Student: What is the target, and where is its site?

Tutor: It is a bacterial DUF4926 domain-containing protein, possibly just one domain of it. The site lies mostly on strands and loops, and the minibinder facing it has 76 residues.

Student: Here is the target sequence: METAQIDTLISVIGRYCLLKRPVRDRDGVNHFNEKPKVLREVINLDRRMFLVEFSDGSTTFLFPDEVSIE

And the starting binder: QSIEEQKEIISILFDRVAERYAKTPEQKKLVEKAKKKALKNPKKHKKKMKKIFDLGDEGSPEAAKKIVKLMKEILQ

How do they meet?

Tutor: The binder's first helix lies across the target's Val42, Met49, Phe61 and Phe63, while its third meets the target's Leu45, Asp46 and Arg47. All structures and outcomes here are computed predictions, plausible but never checked by measurement.

Student: What do P42I and D57Y do to the binding of the starting design?

Tutor: They greatly enhance predicted binding, making this the running best. Binder position 57 trades a salt bridge with the target's Arg47 for tyrosine packing against the target's Arg21 and Glu66. The binder's Ile42 only grazes the target's Leu45, which binder Ile10 now contacts too. The extra packing may help, but neither edit can be credited alone.

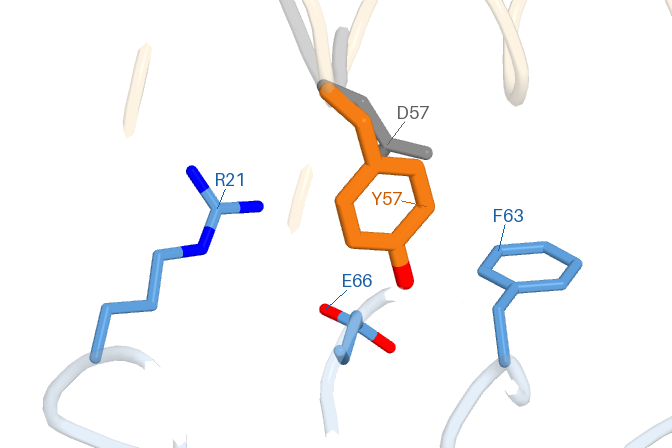
D57Y near target Arg21, Phe63 and Glu66, with the old binder laid onto the new pose, the old side chain gray, the new orange and target residues blue. Each close-up shows one of several predicted models, with close polar atoms joined by dashes; some don't hold up in repeat predictions, and the text doesn't count them.

Student: How does the Q6E, K43E variant compare with the running best?

Tutor: It is predicted to bind more weakly, so both edits are dropped. Binder Gln6 brushes the target's Asn44 and Leu45, whereas Glu6 makes a backbone hydrogen bond with Asn44. Binder position 43 has no lasting target contact either way. The contacts leave the loss unexplained.

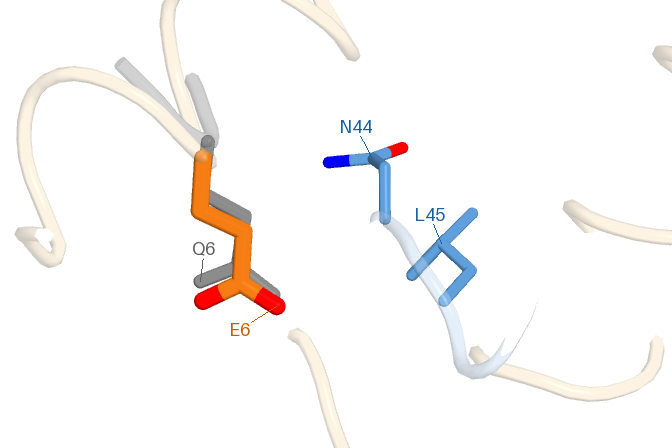
Q6E beside target Asn44 and Leu45.

Student: Say we put L13E into the binder. Gain, loss, or no real change?

Tutor: A predicted loss, and it is not kept. Like the leucine, binder Glu13 rests against the target's Met49 and Phe63, and it adds a salt bridge to the target's Arg47. Here, the cost of shielding a charge from water may outweigh that pairing.

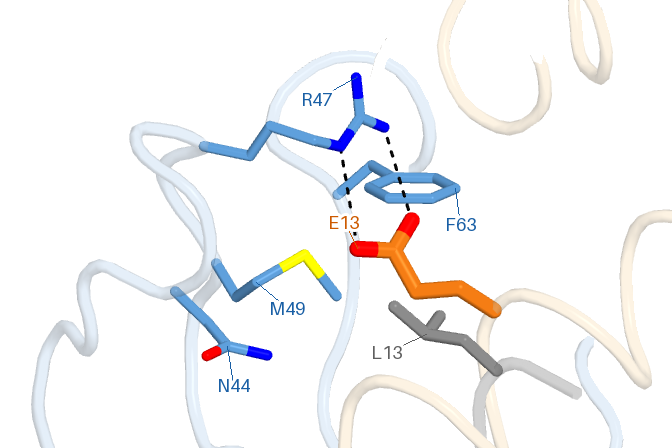
L13E among target Asn44, Arg47, Met49 and Phe63.

Student: What is the consequence of I3E, L13E and M49K together?

Tutor: Reduced predicted binding, so the running best stands. Binder Glu13 again pairs with the target's Arg47, but loses contact with the target's Met49. The binder's own Met49 leans on the target's Leu45, which its lysine replacement hardly reaches. Binder position 3 stays clear of the target. Thinner hydrophobic packing is a possible cause.

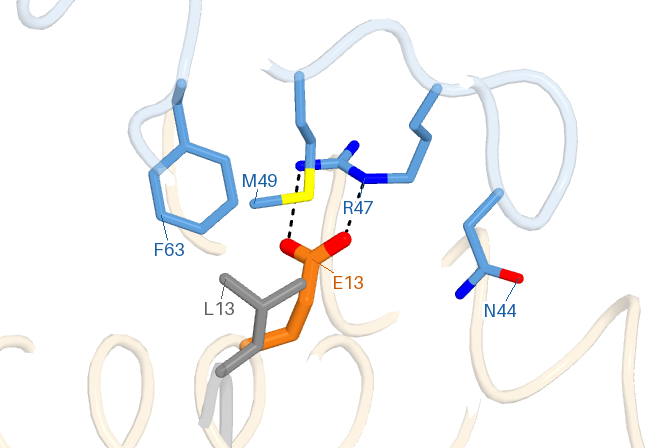
L13E with target Asn44, Arg47, Met49 and Phe63.

Student: What does V31A do to binding?

Tutor: It impairs predicted binding and is discarded. This residue sits in the binder's second helix, with no steady target contact before or after. Perhaps the smaller alanine supports the binder's fold less well.

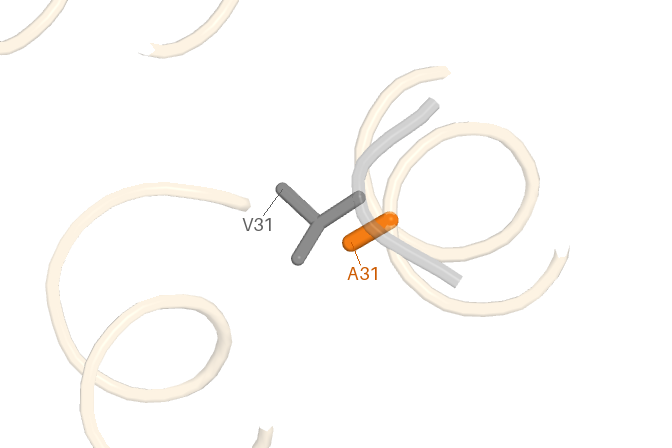
V31A, with no target residue close enough to draw.

Student: How does the design with L13E, D15R and M49K compare?

Tutor: It is predicted to bind more tightly and becomes the running best. Binder Glu13 lies against the target's Phe63 and Arg47, forming a salt bridge with the latter, while binder Lys49 skims the target's Leu45. Binder Asp15 had no steady contact, but Arg15 hydrogen-bonds to the backbone of the target's Arg24, despite their like charges. Binder Ile12 and Arg16 also gain packing on Phe63.

L13E and M49K lost ground alongside I3E, so D15R may make the difference, though the absence of I3E could matter too.

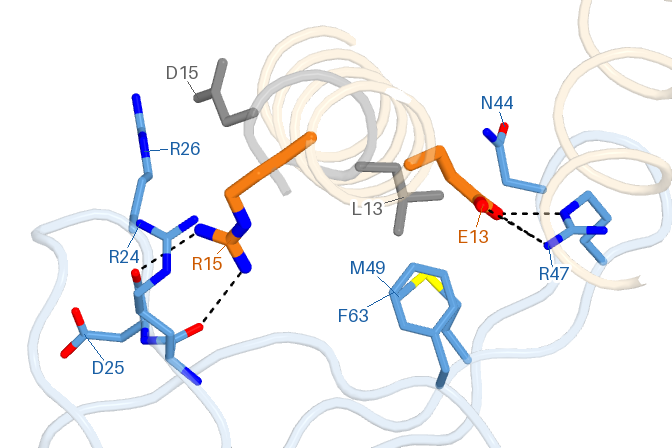
L13E and D15R near target Arg24, Asp25, Arg26, Asn44, Arg47, Met49 and Phe63.

Student: Suppose we make Y57E. Gain, loss, or no real change?

Tutor: A predicted gain, giving a new running best. Binder Tyr57 now rests on the target's Asp65, and glutamate exchanges that contact for a salt bridge with the target's Arg47. Binder Lys49 also settles against the target's Leu45. The charge pairing seems to outweigh repulsion from Asp65. Yet the starting aspartate paired with Arg47 too, so the benefit may depend on reach and surroundings.

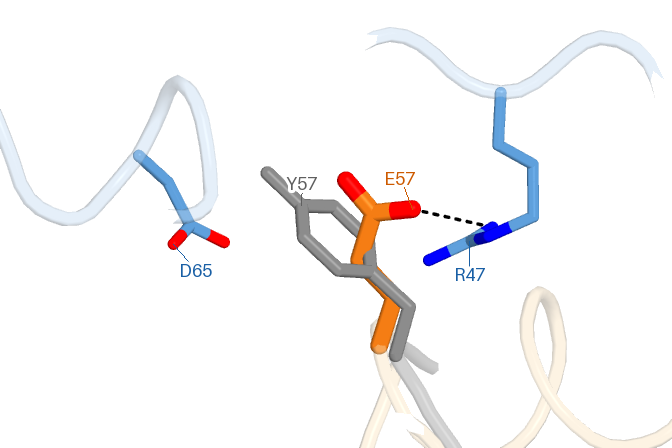
Y57E beside target Arg47 and Asp65.

Student: Can you summarise the effect of R20M with K46F?

Tutor: Predicted binding is essentially unaltered, and neither is kept. Binder Met20 removes a like-charge encounter with the target's Arg21 but finds no partner. Binder Phe46 covers the target's Leu45, as the lysine did, and also reaches the target's Asp46. Lysine's long carbon chain may already supply enough packing.

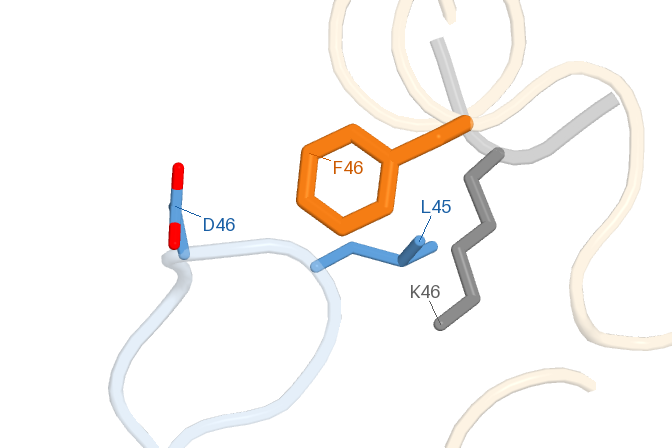
K46F next to target Leu45 and Asp46.

Student: What do E19D and K50H do to binding?

Tutor: They severely impair predicted binding and are dropped. Binder position 19 goes from grazing the target's Arg24 to forming a salt bridge with it. However, binder Lys50 lay against the target's Leu45 and Asp46, and histidine only brushes Leu45. Binder Glu13 also stops packing on the target's Arg47. Those losses may outweigh the new bridge.

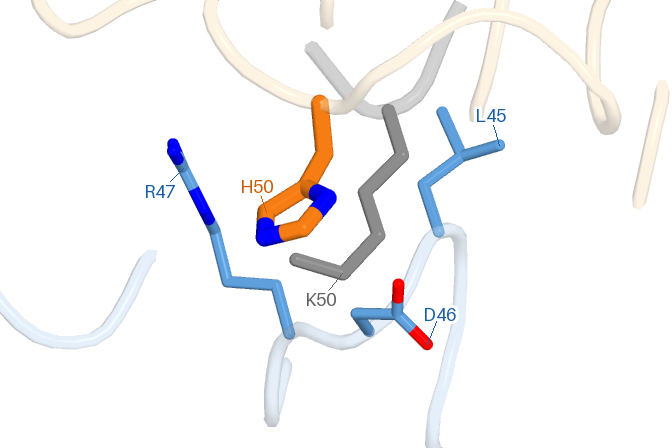
K50H near target Leu45, Asp46 and Arg47.

Student: How does the I12Q, E13Q, E57R variant compare with the running best?

Tutor: It is predicted to bind far more weakly, in a different pose, and is set aside. Binder position 12 leaves the target's Phe61 and Phe63 for its Arg26 and Thr60. Binder positions 13 and 57 both lose their salt bridges to the target's Arg47, with Arg57 pairing with the target's Glu53 instead. Removing hydrophobic packing and acidic partners together plausibly undoes the original fit.

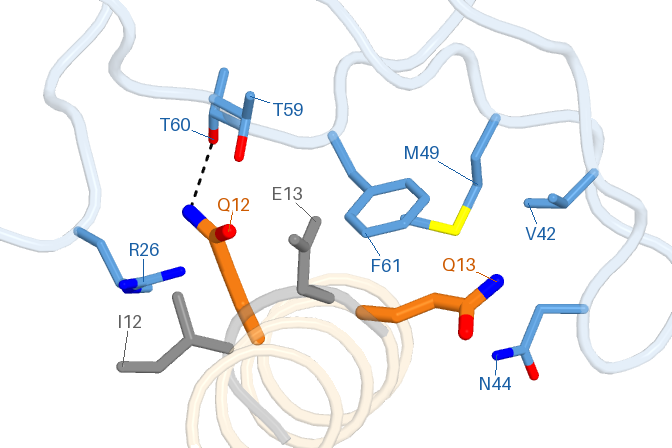
I12Q and E13Q near target Arg26, Val42, Asn44, Met49, Thr59, Thr60 and Phe61, with the old binder laid onto the new pose.

Student: Say we introduce E13Q and F53K. Which way does binding go?

Tutor: A large predicted loss, so neither stays. No reliable pose emerges, so only the old contacts are informative. Binder Glu13 paired with the target's Arg47, and binder Phe53 lay against that arginine and the target's Leu45. Neutralising the acid and replacing the ring with a positive charge probably suits this patch poorly.

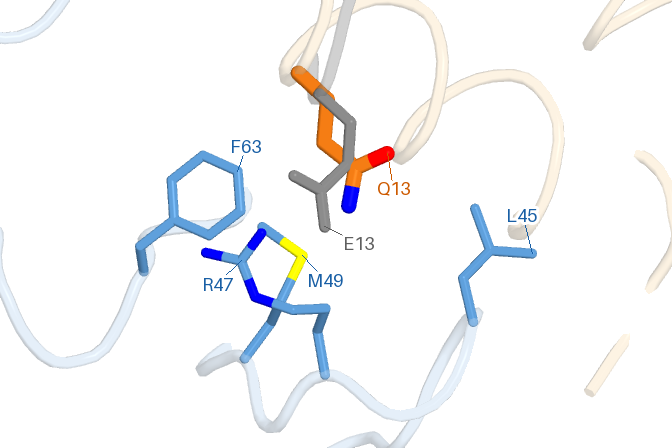
E13Q with target Leu45, Arg47, Met49 and Phe63.

Student: What is the consequence of Q6E, T24S and K49L?

Tutor: Predicted binding is about the same, and the running best holds. Binder position 6 still skims the target's Asn44, and binder position 24 stays out of contact. Binder Leu49 touches the target's Leu45 less than the lysine did, so a more hydrophobic residue does not guarantee closer packing.

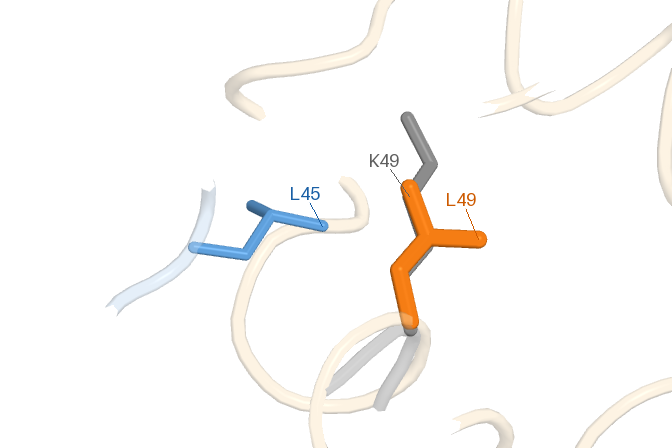
K49L beside target Leu45.

Student: What do Q1M, I9T and K50E do to binding?

Tutor: They leave predicted binding roughly unchanged and are not adopted. Binder Met1 swaps a hydrogen bond to the backbone of the target's Ile43 for packing on its Val42 and Asn44. Binder Thr9 keeps the isoleucine's contacts with the target's Met49 and Phe61 and hydrogen-bonds to Asn44. Binder Glu50 still covers the target's Leu45, though its charge sits near the target's Asp46. Gains and losses may cancel.

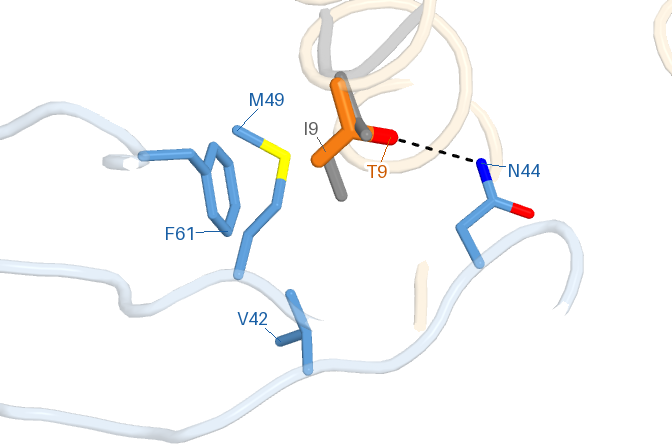
I9T among target Val42, Asn44, Met49 and Phe61.

Student: How does the E5D variant compare?

Tutor: It is predicted to bind much as the running best does, so the binder keeps Glu5. The shorter aspartate preserves both the salt bridge with the target's Arg40 and the contact with its Phe61. Either acid seems to fit.

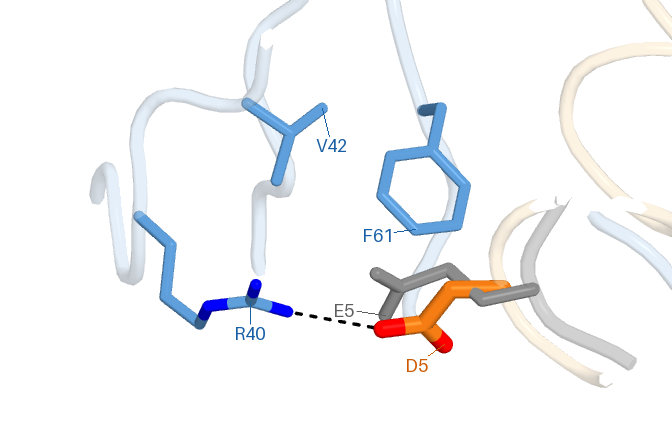
E5D near target Arg40, Val42 and Phe61.

Student: Suppose we make E19R and K50R. Gain, loss, or no real change?

Tutor: A large predicted loss, with no trustworthy pose, and both are dropped. Binder Glu19 lay near the target's Arg24, which might repel an arginine. At binder position 50, the bulkier tip might disturb packing against the target's Leu45 and Asp46. Either could be responsible.

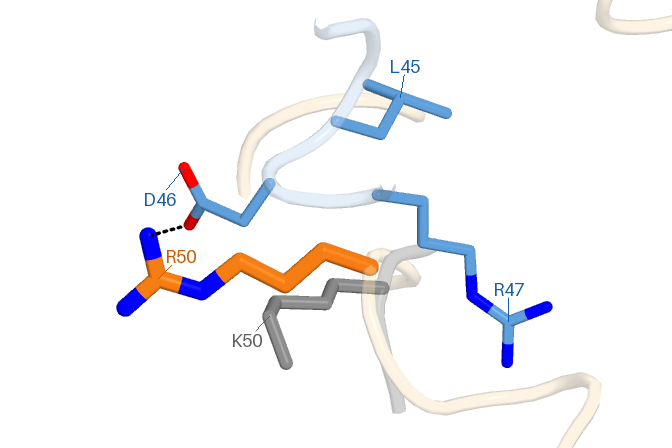
K50R with target Leu45, Asp46 and Arg47.

Student: Can you summarise the effect of R16P with R20I?

Tutor: Sharply reduced predicted binding, so the running best remains. The pose is too uncertain to read. Binder Arg16 rested on the target's Phe63 and paired with its Asp65, while binder Arg20 merely sat near the target's Arg21. Proline cannot form that salt bridge and tends to break helices, making it the likelier cause.

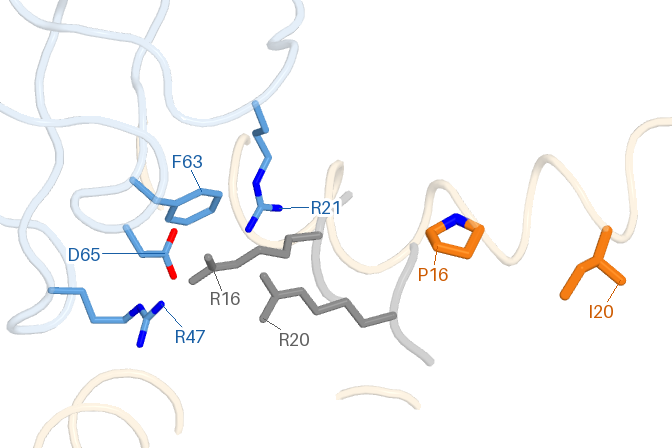
R16P and R20I near target Arg21, Arg47, Phe63 and Asp65, with the variant laid onto the earlier design's pose.

Student: What do Q6N, E13W and R16I do to binding?

Tutor: They greatly impair predicted binding and are discarded. Binder Asn6 gains a hydrogen bond to the target's Asn44. Binder Trp13 and Ile16 both still contact the target's Phe63, but the salt bridges to its Arg47 and Asp65 from those positions are gone. Hydrophobic contact apparently fails to replace them here.

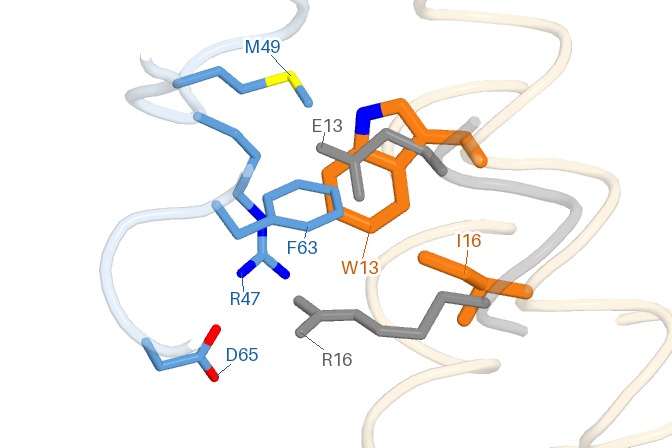
E13W and R16I among target Arg47, Met49, Phe63 and Asp65.

Student: How does the design with I10V, E13Q and E57Q compare?

Tutor: It is predicted to bind far more weakly and is not kept. Binder position 10 grazes the target's Asn44 either way. Binder Gln13 leaves the target's Arg47 and lies against its Met49 and Phe63, while binder Gln57 offers Arg47 only a hydrogen bond. Glutamine is about glutamate's size, which points to lost charge as the cause.

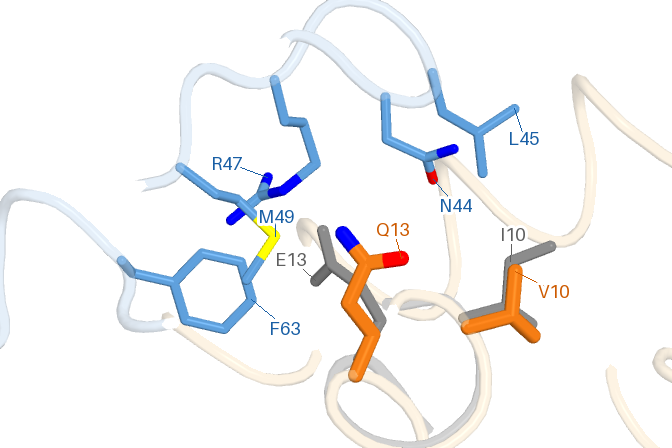
E13Q and I10V near target Asn44, Leu45, Arg47, Met49 and Phe63.

Student: Say we introduce R15E and E19I. Gain, loss, or no real change?

Tutor: A predicted loss, so both are dropped. Binder Arg15 lay against the target's Arg24 and binder Glu19 brushed it, but neither replacement makes steady contact. Even an opposite charge finds no salt bridge, suggesting that reach and packing matter here.

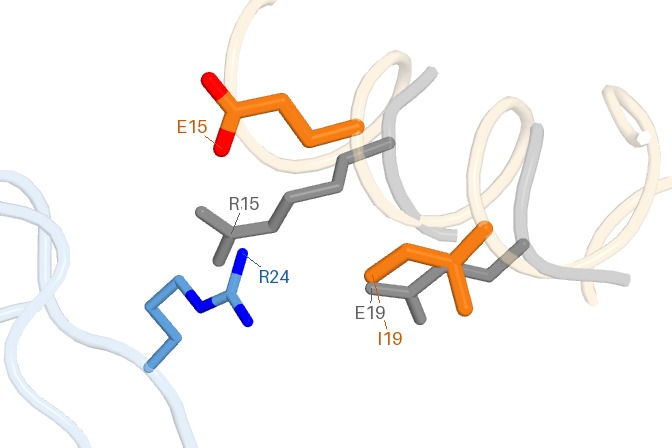
R15E and E19I beside target Arg24.

Student: Which design is best overall?

Tutor: The one carrying P42I, L13E, D15R, M49K and glutamate at position 57. It is predicted to bind far better than the start, with a confidently modelled interface.

Its sequence is: QSIEEQKEIISIEFRRVAERYAKTPEQKKLVEKAKKKALKNIKKHKKKKKKIFDLGEEGSPEAAKKIVKLMKEILQ

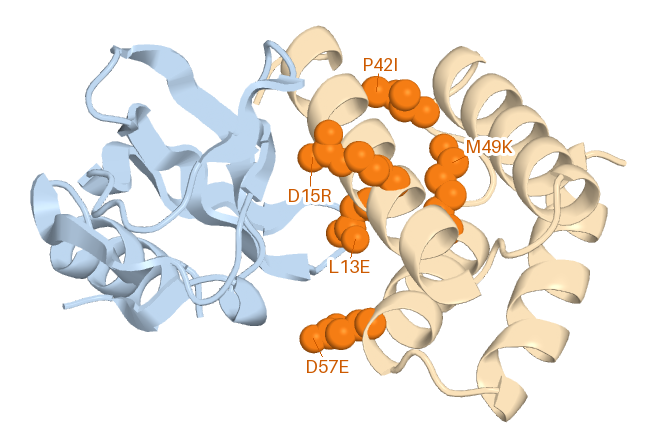
The final complex, with the target pale blue, the binder pale orange and side chains that differ from the start as orange spheres.

Student: So what does this target want from a binder?

Tutor: The predictions favor a packed core bordered by charge pairs. Binder Ile9 and Ile12 cover the target's Met49, Phe61 and Phe63, while binder Phe53 and the long side chains at 46, 49 and 50 surround the target's Leu45.

They favor acids around the target's Arg47, supplied by binder Glu13, Asp54 and Glu57. Position 57 has the cleanest evidence, while Glu13 is unfavorable when introduced alone. The binder's Glu5 and Glu8 pair with the target's Arg40 and Arg26, and aspartate also serves at position 5. Arginines suit binder positions 15 and 16, meeting the target's Arg24 and Asp65 respectively.

The predictions argue against neutralising the acids around Arg47, replacing binder Arg16, or shrinking binder Val31. Changes at binder position 19, polar replacements at 12 or 53, and histidine or arginine at 50 also look risky, although each appears only alongside other edits. An added salt bridge does not by itself ensure better predicted binding, so judge it together with the packing around it.